Substitutions in a nanobody against an SCP2 domain-containing protein

The target was an SCP2 domain-containing protein from Saprospirales, or possibly one domain of it.

Target sequence: MTTKEVLMNLPKKVSPDAIEGVNTLFHFNLDGDDGENVTVGIKDGVAYSQEGLEGEPTCVVRAKSDNLMKILKGDMNPMMAVLTGKLKISNQGEMLKYAKLFGLM

Starting nanobody, numbered sequentially along the chain: ELQLVESGGGLVQAGGSLTVSCAASGRISSNDLLGWSRQAPGKERELVAVIFNEGLTSYADTVKGRFTISRDNAKNTLYLQMNSLKPEDTAMYYCAAKLARDADKTYWGQGTQVTVSG

Co-folded model of the target and the binder:
Amino acid sequence: MTTKEVLMNLPKKVSPDAIEGVNTLFHFNLDGDDGENVTVGIKDGVAYSQEGLEGEPTCVVRAKSDNLMKILKGDMNPMMAVLTGKLKISNQGEMLKYAKLFGLM
Amino acid sequence: ELQLVESGGGLVQAGGSLTVSCAASGRISSNDLLGWSRQAPGKERELVAVIFNEGLTSYADTVKGRFTISRDNAKNTLYLQMNSLKPEDTAMYYCAAKLARDADKTYWGQGTQVTVSG
């Protein structure tokens, strides 16, 4: 399973109770400017994923696919990855608020 | 530009304890990621502990259970309490910060030397 496929399946794994009343939108950029993008959002308490860039993100996450996959598998610590630049996050507060929901912690 | 200044390093016997501190020249907030790294002679710098707001910490396996990271945002200060010290913990200890408002940059201090003898 690719990193993109894992991100596309995230909505199936979220608890409805955890996202009640939530509105957030993350853009994931995999492998830089020539890489792939996935939008993962919660709109009025409903989670979804979409290939490409949709809407105005509250947080942009940039990583190499292999590094993000290691984080999602628990093989790389996400906070240490942020400190070393292997995981670049435009909004650390938003990331922390939803990181566990998106499998980043 | 944020400046980080470490203090509290020194010489300690194996099995002993030491706390190092890191003072930030500007405000640190609950959304800022703070951490400690270390570099022993001839080795690469390694992250040993990180803290994001008060309840979220992570440690390298080599220090887990012996080291405790903490922060006091009102004092703009980061701490590392080191217990059960081993000669292998001898290193220059560096404070690090990645600020929410400047996601592309990690700030590093100048380091404080910790030497564990015996």
């Amino acid at each position: 399973m690719t990193t993109k496929e894992v991100l596309m399946n995230l909505p199936k794994k979220v608890s409805p109770d955890a996202i009640e009343g939530v509105n957030t939108l993350f853009h994931f950029n995999l492998d830089g400017d020539d890489g792939e993008n996935v939008t993962v959002g919660i709109k009025d308490g409903v989670a979804y994923s979409q290939e490409g860039l949709e809407g105005e993100p509250t947080c942009v996450v940039r990583a190499k696919s292999d590094n993000l996959m290691k984080i999602l598998k628990g093989d790389m610590n996400p906070m240490m990855a942020v400190l070393t630049g292997k995981l670049k996050i435009s909004n650390q507060g938003e990331m922390l608020k939803y990181a566990k929901l998106f499998g980043l912690m | 530009e944020l400046q980080l200044v470490e203090s509290g390093g020194g010489l300690v016997q194996a099995g002993g304890s030491l706390t190092v501190s890191c003072a930030a020249s500007g405000r640190i907030s609950s959304n800022d990621l703070l951490g400690w790294s270390r570099q022993a002679p001839g080795k690469e710098r390694e992250l040993v502990a990180v803290i994001f707001n008060e309840g979220l910490t992570s440690y390298a396996d080599t220090v887990k259970g012996r080291f405790t990271i903490s922060r006091d945002n009102a004092k703009n200060t980061l701490y590392l309490q080191m217990n059960s010290l081993k000669p292998e913990d001898t290193a220059m200890y560096y404070c690090a910060a990645k600020l929410a408002r400047d996601a592309d940059k990690t700030y590093w201090g100048q380091g404080t030397q910790v030497t564990v003898s015996g």

The structures and binding outcomes here were all computed, with no laboratory measurement behind them.

The first round made the substitution A100Y in the nanobody's CDR3, where alanine lightly touched target S90 and Q92. The variant was predicted to bind worse than the start, which remained the running best. Tyrosine only brushed target N91 and Q92, so it probably added bulk without useful packing.

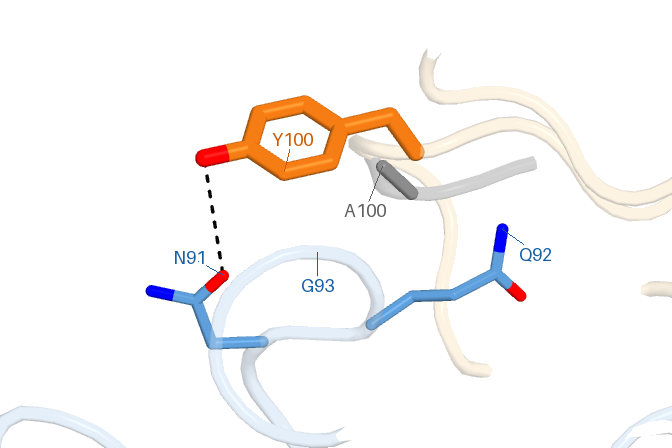
A100Y beside target N91, Q92 and G93, with the old side chain gray, the new one orange and target residues blue. In every panel, a dashed line is a polar contact in that particular model; the text goes by what most predictions agree on, which may be fewer bonds.

Round two tried K98I in CDR3. The lysine packed against target V82 and hydrogen-bonded through its backbone to target Q92. The design ranked lower and was dropped. Isoleucine could not be placed reliably, but its branching near the backbone may have suited this site less well than a slender, flexible chain.

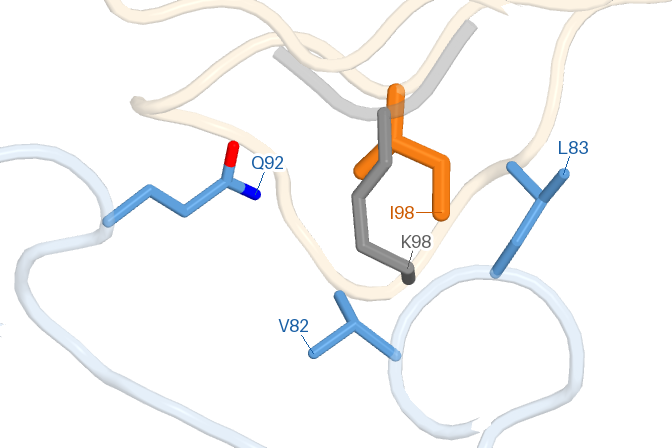
K98I with target V82, L83 and Q92.

Next came A103P, at a CDR3 alanine that grazed target I89 and S90. The ranking hardly moved, and alanine stayed. Proline brushed only I89, while packing on target L83 passed from binder L47 to binder T106. The loop apparently tolerated a stiffer backbone here.

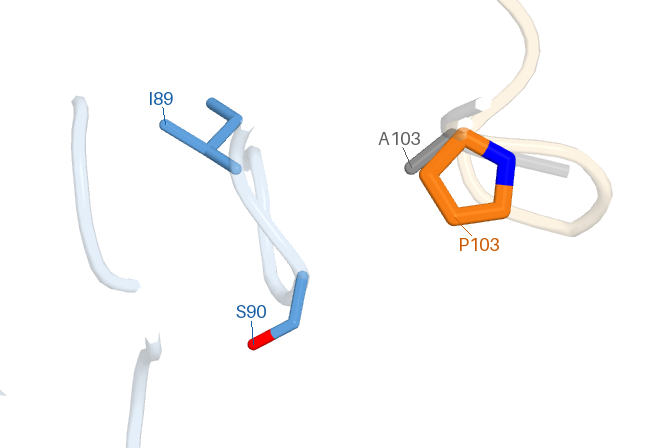
A103P with target I89 and S90.

Round four tested A100E, replacing the alanine that skimmed target S90 and Q92. Predicted binding was about the same, so the start was retained. Glutamate packed on target Q92 and hydrogen-bonded to the backbone of Q92 and G93, and binder T106 again replaced L47 against target L83. The added contacts did not translate into a higher rank.

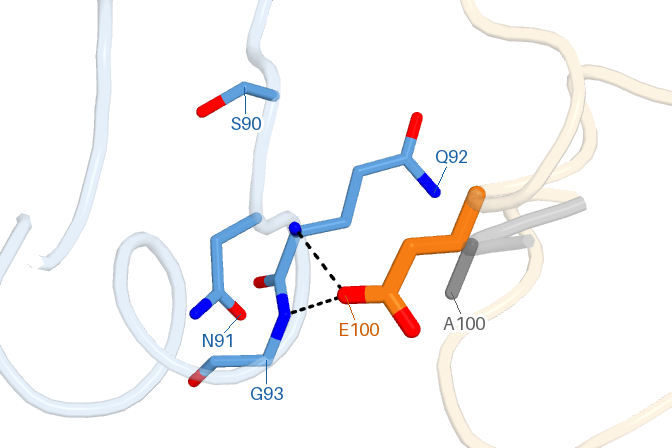
A100E with target S90, N91, Q92 and G93.

In round five, G35K changed a CDR1 glycine in faint contact with target L83. By the model, this variant was far less likely to bind, and it was discarded. No dependable structure emerged, though a long, charged side chain would plausibly fit poorly beside that leucine.

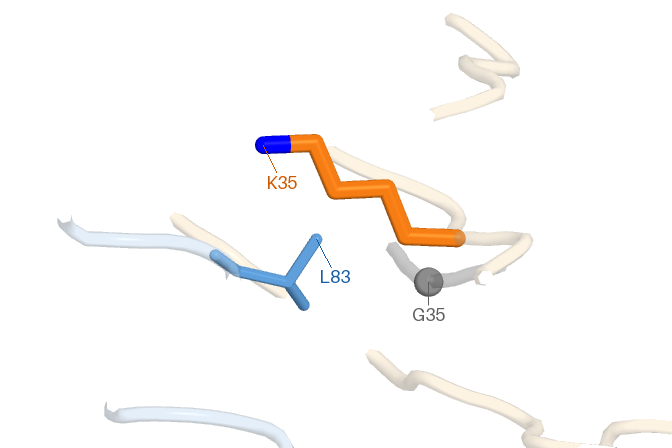
G35K with target L83.

Round six made K98W, at the lysine that rested on target V82 and bonded through its backbone to target Q92. It ranked far lower than the running best, and its arrangement was uncertain. Since isoleucine also lost ground, more hydrophobicity seemed no help here, and the large ring may have crowded the site.

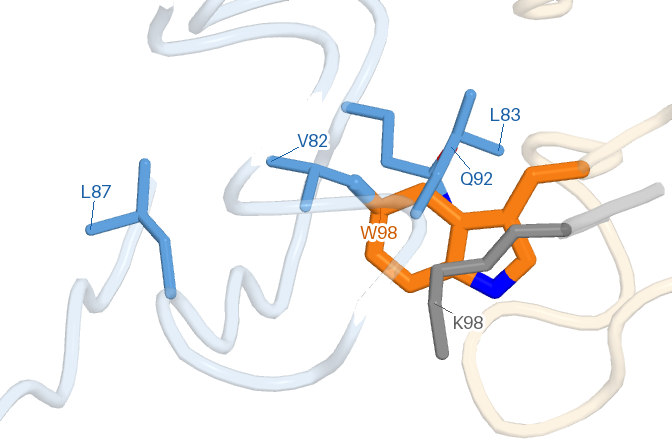
K98W with target V82, L83, L87 and Q92.

D32Q followed, at a CDR1 aspartate that just reached target Q92. It ranked about level and was not kept. Glutamine touched Q92 equally lightly, and a backbone hydrogen bond to that residue moved from binder N31 to L33. Binder D104 gained a salt bridge with target K88, and binder T106 packed on target L83. The charge at position 32 appeared dispensable.

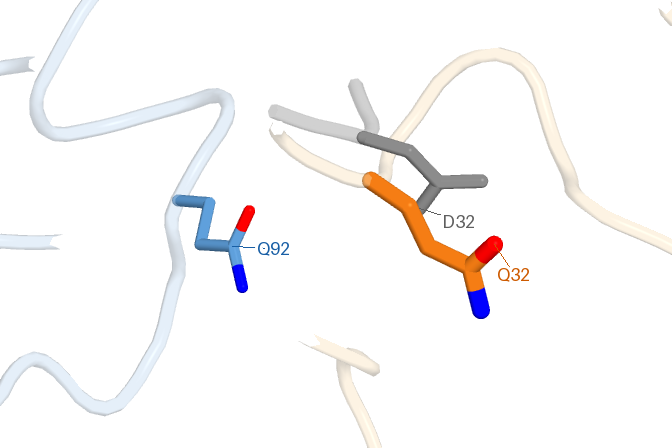
D32Q with target Q92.

Round eight introduced G55P in CDR2, where glycine had no lasting contact with the target. The prediction was essentially unchanged, and glycine stayed. Proline made no steady contact either, which probably explained the indifference.

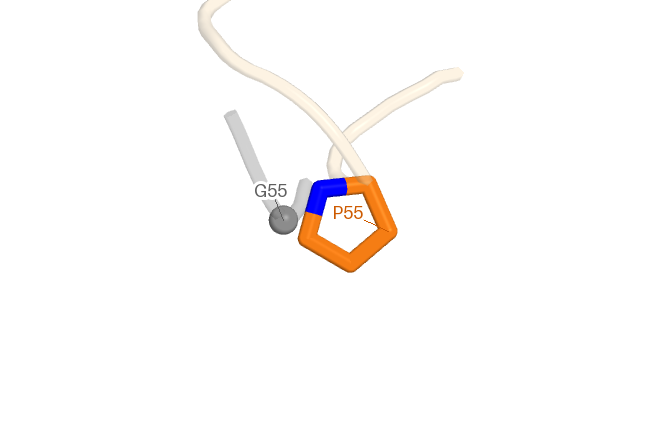
G55P, with no target residue near enough to be drawn.

In round nine, L99F replaced a CDR3 leucine that grazed target Q92. The variant was about as likely to bind, by the model, and was set aside. Binder T106 gained packing on target L83, but phenylalanine still only grazed Q92, suggesting that this side chain contributed little.

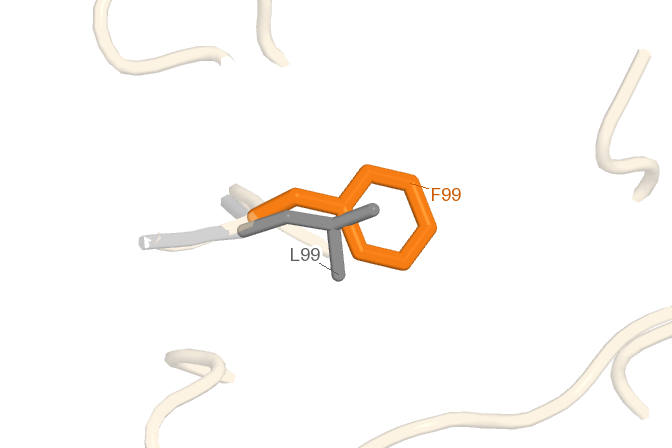
L99F, with no target residue within drawing range.

Round ten tried F52K, at a CDR2 phenylalanine lying against target Q92 and L96. The design was predicted to bind far worse and was dropped. Its contacts could not be trusted, but exchanging an aromatic ring for a charged chain probably removed important nonpolar packing.

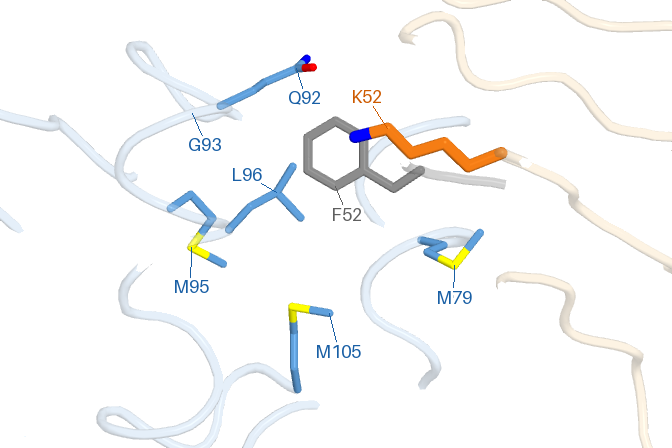
F52K with target M79, Q92, G93, M95, L96 and M105.

Y59L came next, at a CDR2 tyrosine in marginal contact with target M80. It roughly tied with the running best and was not adopted. Leucine kept the marginal contact, while binder L47 lost its packing on target L83. The ring seemed unnecessary at this edge of the interface.

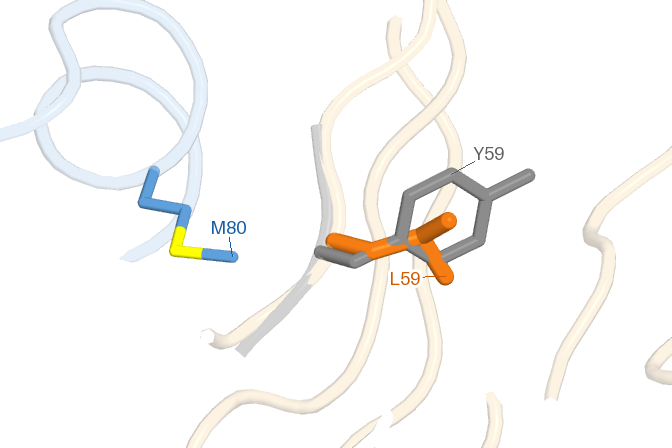
Y59L with target M80.

Round twelve made L33G in CDR1, where leucine nestled against target M79, V82 and L83. The variant ranked lower, so leucine stayed. The model gave no reliable placement, but removing the side chain likely left a gap against these hydrophobic residues.

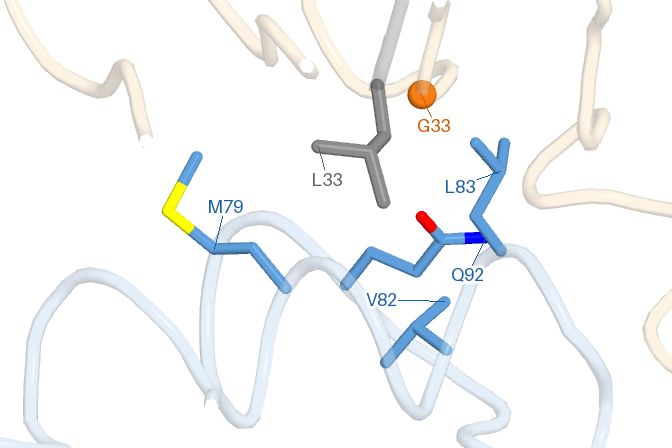
L33G with target M79, V82, L83 and Q92.

In round thirteen, T57A shortened a CDR2 threonine that brushed target M79. Predicted binding scarcely changed, and the start remained the running best. Alanine brushed M79 too, and binder T106 picked up packing on target L83. The hydroxyl at position 57 apparently mattered little.

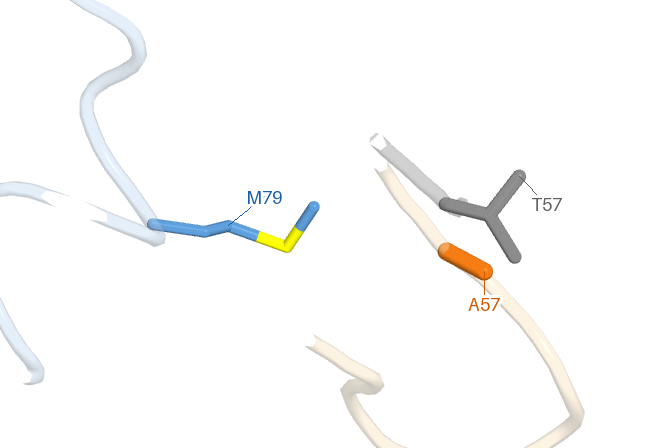
T57A with target M79.

Round fourteen tested R101Y, at a CDR3 arginine with no persistent target contact. This design was predicted to bind far better and became the running best. Tyrosine packed on target N91. Elsewhere, binder A100 formed a backbone-to-backbone hydrogen bond with target Q92, binder F52 packed on target M79, and binder A103 on target K88, while binder K98 lost its packing on target V82. The ring may have anchored CDR3 against the target loop and helped its neighbours settle.

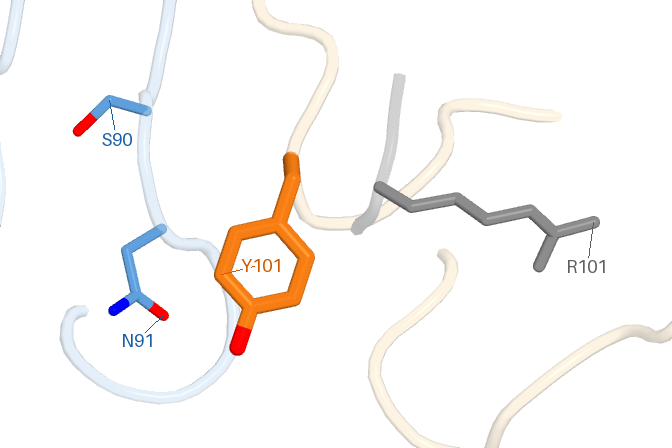
R101Y with target S90 and N91.

With R101Y in place, round fifteen revisited A100E, where alanine now shared a backbone-to-backbone hydrogen bond with target Q92. The combination ranked higher and was carried forward. Glutamate preserved that bond, packed on Q92 and hydrogen-bonded to the backbone of target G93. Because the same substitution had been neutral earlier, its benefit probably depended on how Y101 positioned the loop.

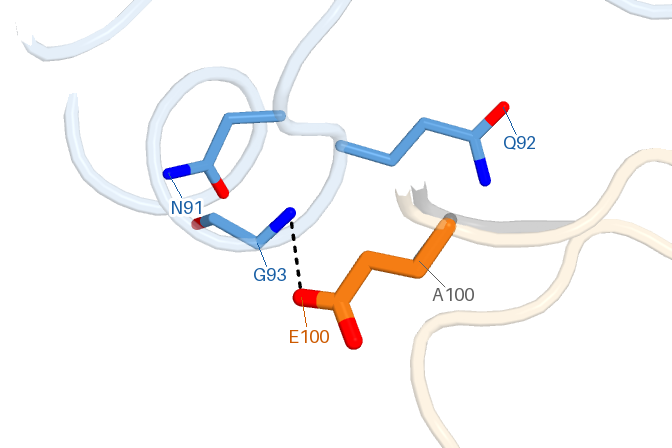
A100E with target N91, Q92 and G93.

Round sixteen made V50W in CDR2, where valine sat against target M79 and M80. The model judged it far less likely to bind, and valine was retained. Tryptophan packed on target M79 and L96 but no longer on M80. Binder L56, K98 and T106 gained packing on target L96, V82 and L83, respectively, while binder N31, L47 and F52 lost theirs on target G93, L83 and M79. This reshuffling suggested that the ring was too large for the existing fit.

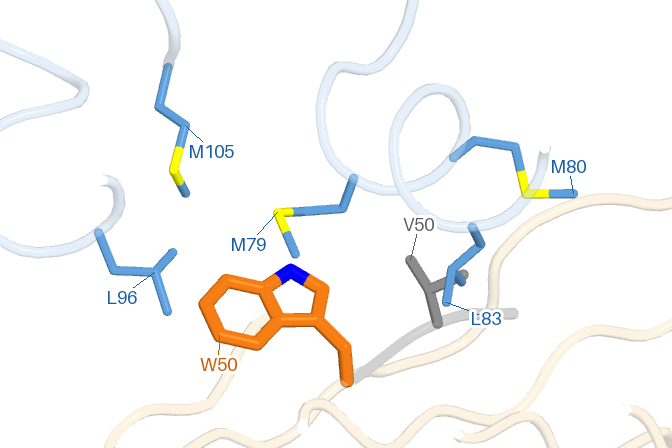
V50W with target M79, M80, L83, L96 and M105.

The best design overall carried A100E/R101Y. It ranked far higher than the start, and its interface was predicted with confidence.

Final sequence: ELQLVESGGGLVQAGGSLTVSCAASGRISSNDLLGWSRQAPGKERELVAVIFNEGLTSYADTVKGRFTISRDNAKNTLYLQMNSLKPEDTAMYYCAAKLEYDADKTYWGQGTQVTVSG

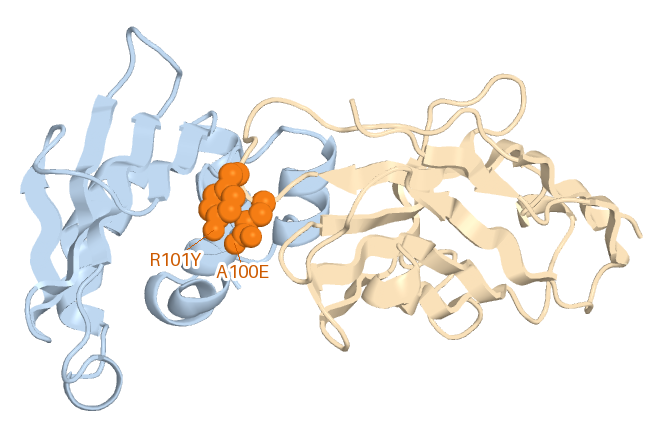
The whole final complex, with the target pale blue, the binder pale orange and the side chains changed by A100E/R101Y as orange spheres.

The predictions favored a binder that covered the target's helical residues M79, M80, V82, L83, M95 and L96 with well-fitted nonpolar side chains. Binder L33, L47, V50, F52, L56 and A96 supplied these, flanked by hydrogen bonds from binder S58 to target N77 and from binder T106 to the backbone of target L83.

Along the target's K88 to G93 stretch, they favored tyrosine at binder position 101, against target N91, and in its company glutamate at 100. The backbones of binder N31, K98 and E100 held target Q92, binder A103 packed on target K88 and I89, and binder D104 formed salt bridges with target R62 and K88.

The changes to avoid in the binder, by the model, were lysine at 35 or 52, tryptophan at 50, glycine at 33, tyrosine at 100, and isoleucine or tryptophan in place of K98. The substitutions tried at 32, 55, 57, 59, 99 and 103 made little predicted difference.